Designing a minibinder against small ribosomal subunit protein cS23

Our target is small ribosomal subunit protein cS23, from Corallinoideae.

Here is the target sequence: MKKFTFKILWLENNVALAIDHVVDHGYSPLTSYFFWPRNDAWVQIKTELDSKPWISENDKIDLLNKATAIINYWQENGKEKSILKAQNKFPEFIFCGNN

And here is the starting binder: MEKLLKEIEELKKKLKKYKGINISVVFVPMPYYGGKTYELVLYLDYKDSDEIDIQSTYFFSTKKEKIKALKKVKKELIKALKKVKKIVKKNQ

The two are predicted to dock like this:
Amino acid sequence: MKKFTFKILWLENNVALAIDHVVDHGYSPLTSYFFWPRNDAWVQIKTELDSKPWISENDKIDLLNKATAIINYWQENGKEKSILKAQNKFPEFIFCGNN
Amino acid sequence: MEKLLKEIEELKKKLKKYKGINISVVFVPMPYYGGKTYELVLYLDYKDSDEIDIQSTYFFSTKKEKIKALKKVKKELIKALKKVKKIVKKNQ
Repeated sequence: MKKFTFKILWLENNVALAIDHVVDHGYSPLTSYFFWPRNDAWVQIKTELDSKPWISENDKIDLLNKATAIINYWQENGKEKSILKAQNKFPEFIFCGNN
Repeated sequence: MEKLLKEIEELKKKLKKYKGINISVVFVPMPYYGGKTYELVLYLDYKDSDEIDIQSTYFFSTKKEKIKALKKVKKELIKALKKVKKIVKKNQ
């Protein structure tokens, strides 16, 4: 049962993460985009999720673990920056950008 | 619309000539609410100054709103280019 998903902007010098709420046949924005590494996107996501008391603790932990995985993958694969490889690694996320 | 997009690309090119500029203008093709609302994302930072730090999202559902969002991006890029030129002069 998927309530939330990440929308990822895969950029040359940054990765940006936003969380969307999965609704009937579409998406609704839950958060703005948080840009790594210029900002600590993980902390920004945690703060944003904590401000929303209707999100369960299990959902928050799951989302934060996924954010960690995306950021680590982007950081380890920075020189290659292949959006296609990222999509293959995380097929459950929505990827945009590569400009 | 085409003229406005070309002007934005020209501004991006001018900004990218400065070492340490990081800029992205992204149309997100995944519409919200089953195809009603889209977003335009502007990201711009500069390693040599915190004065240049833009992380903006513009929502639009119509062509008029898209044009308005693009005009806002253009204004921000013009302002940023002036700031970058000023910062570079100060550091010389």

Every structure and binding effect we discuss comes from computation, not from measurement.

We begin with three binder substitutions, V28A, Y43H and D45G. The complex with this variant is predicted to be far looser than with the starting binder. Originally, V28 grazes the target, Y43 hydrogen-bonds to target N14 and lies against target F35, and D45 rests on target R38. All three replacements are smaller, so lost packing is a plausible cause, but the variant cannot be placed reliably enough to check. The starting binder remains our working design.

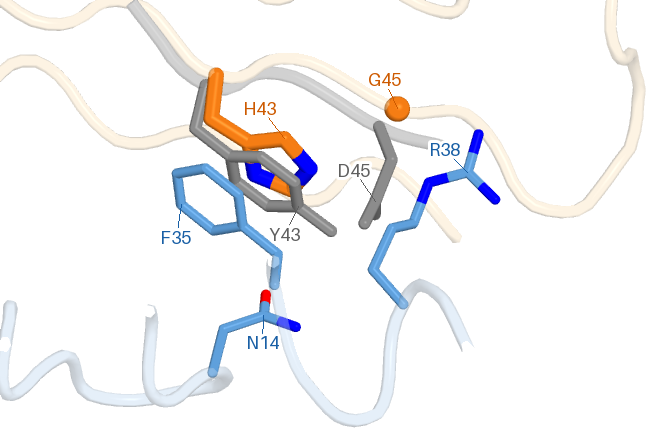
Y43H and D45G beside target N14, F35 and R38, with old side chains gray, new ones orange and target residues blue. Throughout, dashed lines are the polar contacts of just the one model drawn; the text follows the consensus of the predictions, so the two can differ.

Round two brings V28M, M30I and Y32T. The variant's modelled grip on the target loosens sharply. In the working design, M30 lies against target Y27 and I94, while Y32 hydrogen-bonds to target K7 and D20 and covers target Y27 through P29. Threonine is probably too short to do that tyrosine's job, though we have no dependable new structure and cannot separate the three changes.

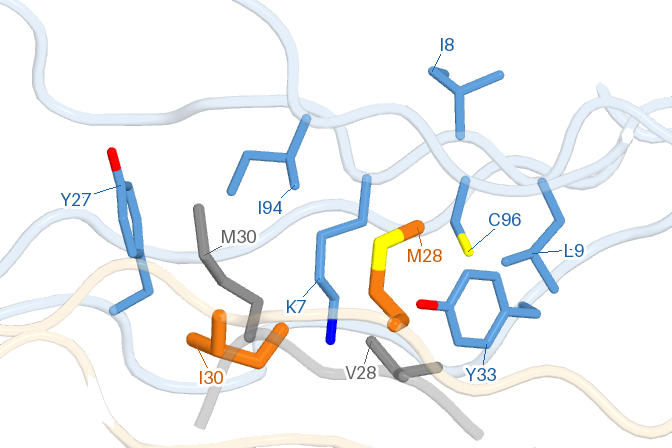
V28M and M30I among target K7, L9, Y27, Y33, I94 and C96.

Next come E39K and V41A, both on the binder's second strand. Predicted affinity goes down a long way. E39 normally forms a salt bridge with target K7 and a hydrogen bond with target Y33, and V41 nestles against target L9 and Y33. The new contacts are uncertain, but lysine would put like charges face to face, and alanine would cover less of that hydrophobic patch.

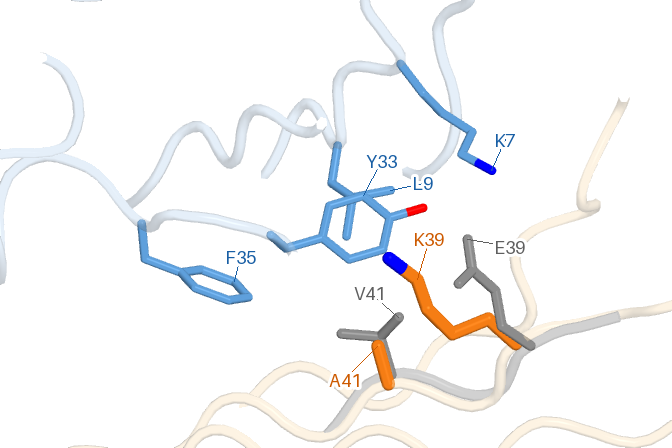
E39K and V41A, laid onto the earlier design's pose, with target K7, L9, Y33 and F35.

Round four changes the binder by Y33K, K47E and Q55N. Together they are predicted to render it more potent at binding the target. Q55 hydrogen-bonds to target N39, whereas the shorter N55 bonds to the backbone of target Y33 and stays against target F35. Binder V41 gains contact with F35 too. The binder's new K33 gives up the tyrosine's backbone bond to target Y27, only brushing that residue and target H25, and position 47 grazes target R38 with either charge. A closer fit around F35 may help, as may an acid near R38, but neither is tested alone. We carry all three forward.

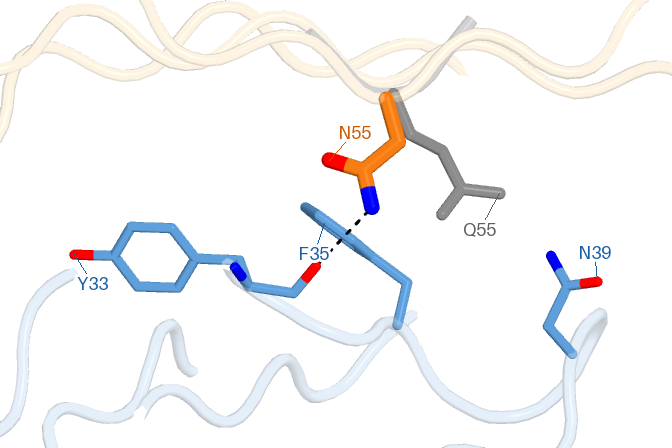
Q55N with target Y33, F35 and N39.

On this new working design, we try Y43K and S49K. The resulting complex is expected to be far looser. Y43 sits against target N14 and F35; the lysine keeps F35 but leaves N14 for target R38 and N39. Position 49 loses its backbone hydrogen bond to R38, and binder N22 loses its bonds to target N13 and N14. Added positive charge near an arginine may be unsettling this whole side of the interface.

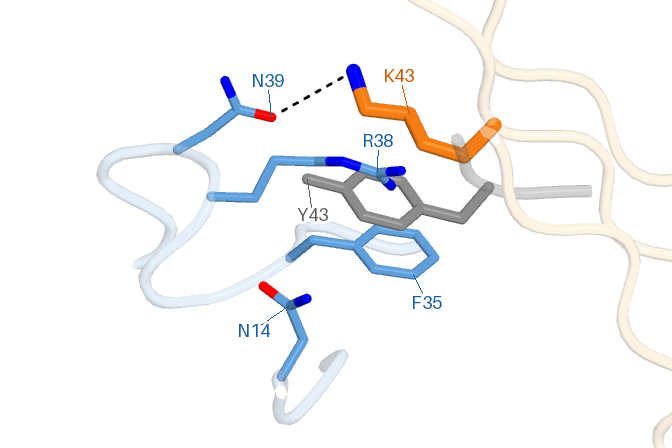
Y43K with target N14, F35, R38 and N39.

Round six pairs N22G with V41I. The predicted grip loosens greatly, and no clear binding arrangement emerges. Glycine removes the amide with which N22 hydrogen-bonds to target N13 and N14. Isoleucine adds a carbon where V41 already fits against target L9, Y33 and F35. Lost bonds, crowding or both could be responsible.

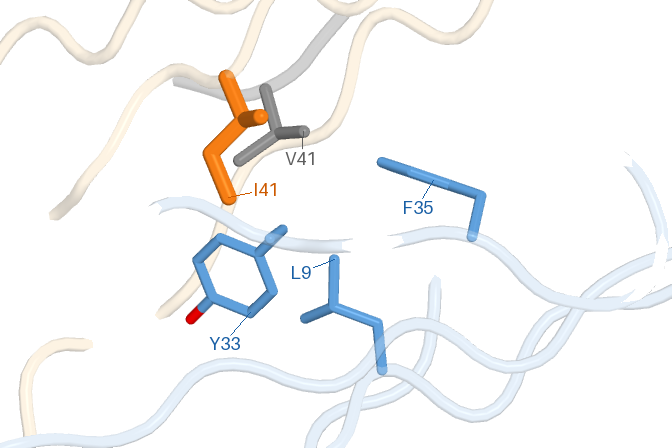
V41I with target L9, Y33 and F35.

Now take P31D and I54V. Predicted affinity for this variant goes up. P31 makes no lasting contact, but D31 forms a backbone-to-backbone hydrogen bond with target Y27, and binder M30 settles against that same tyrosine. Proline has no backbone NH and suits strand pairing poorly, so its removal may matter more than the added charge. Position 54 has no steady contact either way, though we cannot exclude a contribution. The gain comes despite a lost salt bridge between binder D45 and target R38, and both substitutions join the working design.

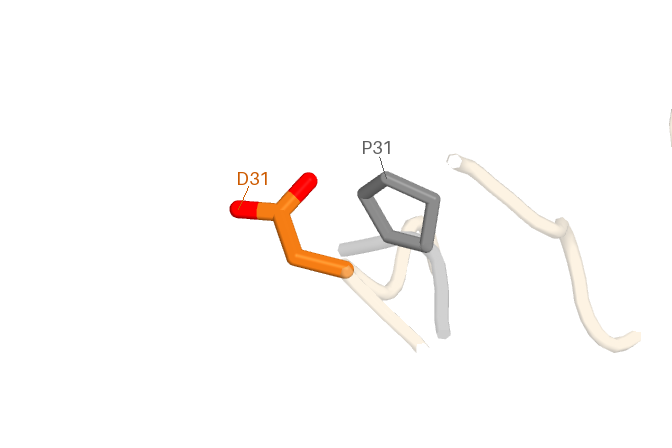
P31D, with no target residue near enough to be drawn.

In round eight we have S24G and D53N. They render the binder far less potent in the prediction, with no trustworthy placement on the target. Beforehand, S24 only skims target L11 and D53 only skims target N39, so the contacts explain little. Perhaps the flexible glycine destabilizes the binder's first strand.

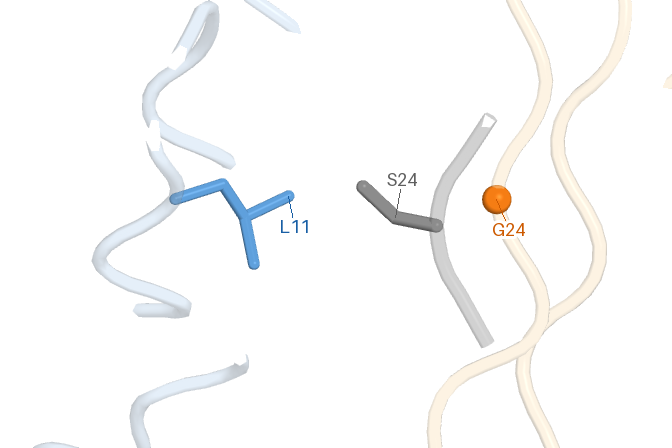
S24G beside target L11.

Round nine combines L44V, D53Q and F59Y. The modelled complex is about as tight as with the working design. Neither residue at position 44 holds a target contact. Q53 brushes target R38 as well as N39, and Y59 loses the phenylalanine's contact with target P29, while binder E47 gains a backbone hydrogen bond to R38. These small shifts may cancel, and we leave the working design unchanged.

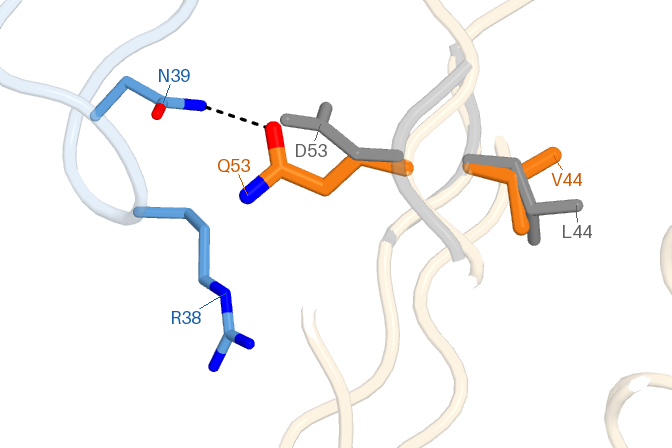
D53Q and L44V with target R38 and N39.

What about V28W with K33L? The computed grip loosens a great deal. V28 touches target C96, and tryptophan extends to target L9 and Y33 as well. But binder V41 loses target F35, and binder N22 loses its bond to target N14, suggesting that the large ring shifts the binder. K33, which by now rests on target V23 and has a backbone bond to target Y27, keeps only that bond as leucine. More contact at one position need not make a better interface.

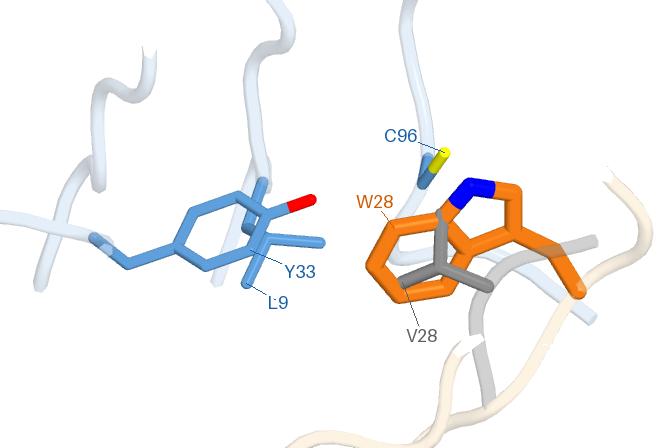
V28W with target L9, Y33 and C96.

Round eleven introduces M30F and V41L. Predicted affinity drops steeply. The flexible M30 lies among target K7, Y27 and I94, and the compact V41 meets target L9, Y33 and F35. A rigid ring and a longer, differently branched side chain may fit these places poorly despite being hydrophobic, although the variant's own contacts remain unresolved.

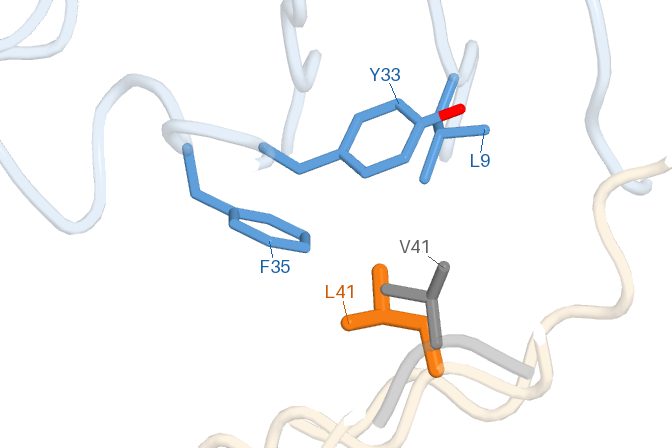
V41L with target L9, Y33 and F35.

Then we have two prolines, V41P and S49P. They are expected to render the binder much less potent, and its position on the target becomes uncertain. Proline could distort the strand that presents V41 to the target's hydrophobic patch. It could also constrain the loop where S49 makes its backbone hydrogen bond to target R38.

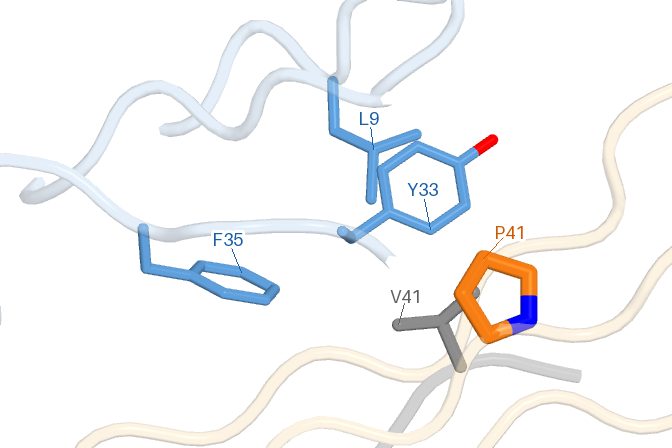
V41P with target L9, Y33 and F35.

Round thirteen tries I21V, F59Y and K79E. The predicted complex is essentially no tighter or looser than with the working design. Binder positions 21, on the first strand, and 79, on a helix, have no steady target contact before or after. Tyrosine at 59 lightens the contact with target P29, again suggesting some tolerance there. None of these is carried forward.

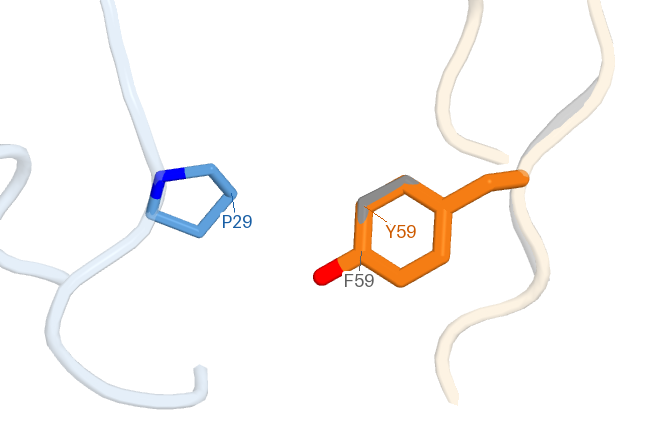
F59Y beside target P29.

We turn to K33R, V41L and S49L. This variant's modelled grip loosens drastically, leaving no reliable structure to inspect. The substitutions alter the lysine resting on target V23, the valine on the hydrophobic patch and the serine whose backbone bond involves target R38. V41L is shared with round eleven, which makes it a suspect, but it has company both times.

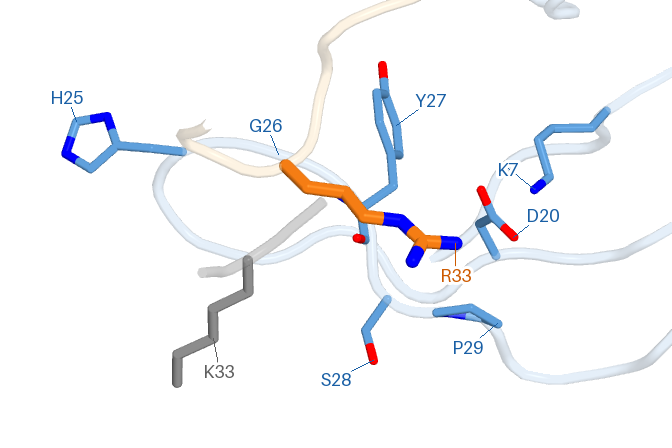
K33R with target K7, D20 and H25 through P29.

Round fifteen brings V41I, Y43S and E47M. Predicted affinity falls far below that of the working design. E47 only grazes target R38, but V41 and Y43 both press on target F35, and Y43 also meets target N14. With no credible placement for the variant, we can only infer that enlarging one neighbor and removing the other's ring spoils the fit around F35.

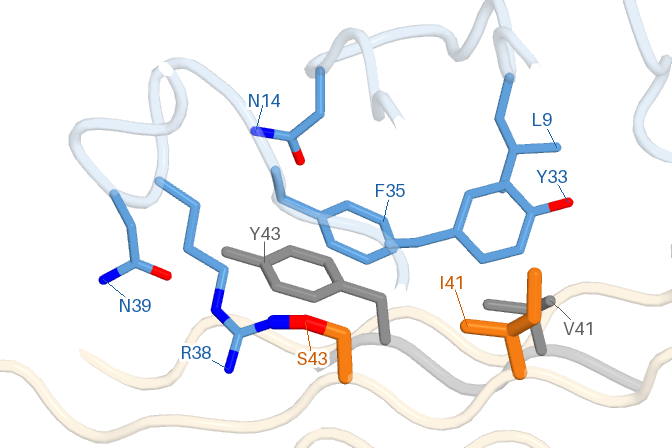
V41I and Y43S with target L9, N14, Y33, F35, R38 and N39.

Next are F27L, Y43W and N55S. By computation, they render the binder far less potent, with no well-defined way of docking. F27 has only a glancing contact with target C96, whereas Y43 and N55 both lie against target F35. Tryptophan may be too bulky there, and serine may not reach the backbone of target Y33 as asparagine does.

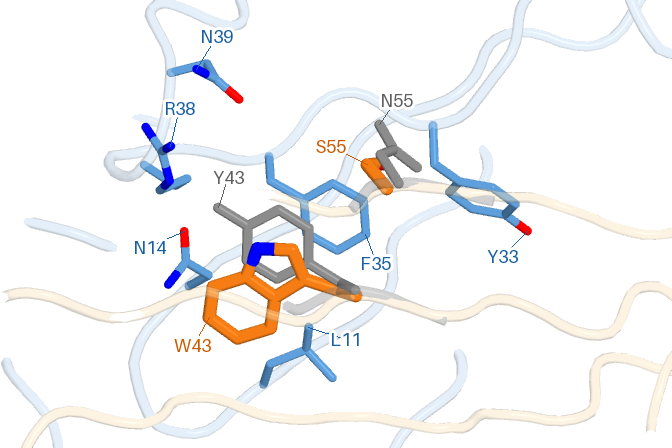
Y43W and N55S with target L11, N14, Y33, F35, R38 and N39.

Round seventeen pairs D45Y with E47D. The complex is predicted to be far looser than with the working design. Y45 stays against target R38 and adds a hydrogen bond to target N14, while D47 loses the light touch on R38. However, binder N22 and Y43 both lose their hold on N14, and binder V41 leaves target F35. The new tyrosine seems to displace established partners, and a new salt bridge from binder D53 to R38 does not make up the difference.

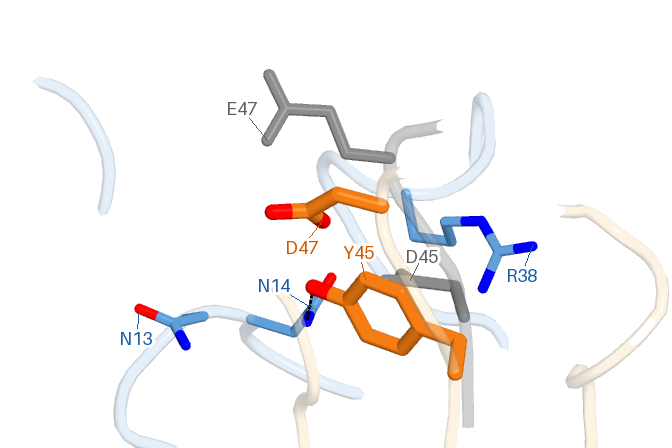
D45Y and E47D with target N13, N14 and R38.

Our best design is therefore the one from round seven, carrying P31D, Y33K, K47E, I54V and Q55N. It is predicted to bind far better than the starting binder, and its interface is modelled with confidence.

Here is its sequence: MEKLLKEIEELKKKLKKYKGINISVVFVPMDYKGGKTYELVLYLDYEDSDEIDVNSTYFFSTKKEKIKALKKVKKELIKALKKVKKIVKKNQ

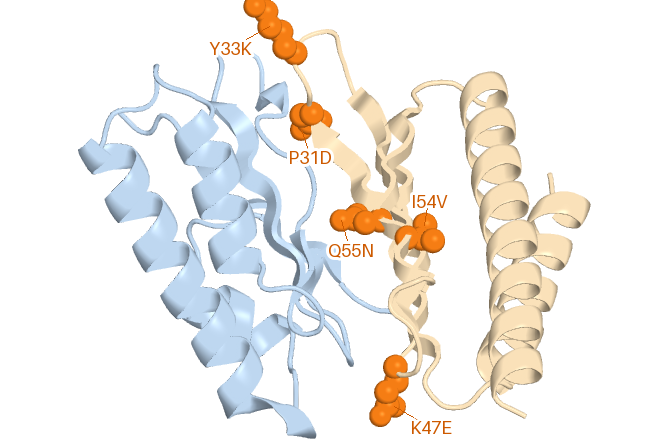
The whole final complex, with the target pale blue, the binder pale orange and side chains that differ from the start as orange spheres.

So what does this target want? At the center, the predictions favor a compact valine at binder position 41 against target L9, Y33 and F35, with tyrosine at 43 and asparagine at 55 also meeting F35. On one side, they favor a flexible methionine at 30, backbones at 31 and 33 that can pair with target Y27, and tyrosine at 32 and glutamate at 39 to engage target K7. On the other, they favor asparagine at 22 for target N13 and N14, and an acidic stretch around target R38, where binder D45 provides packing, Y46 and S49 backbone hydrogen bonds, and D50 a salt bridge.

Every variant that changes V41 or Y43 is predicted to bind far worse. The predictions also discourage bulk at binder positions 28 and 45, glycine or proline in the contacting strands, and lysine at 39, 43 or 49. Because the substitutions always come in groups, each of these preferences remains an inference about the individual position.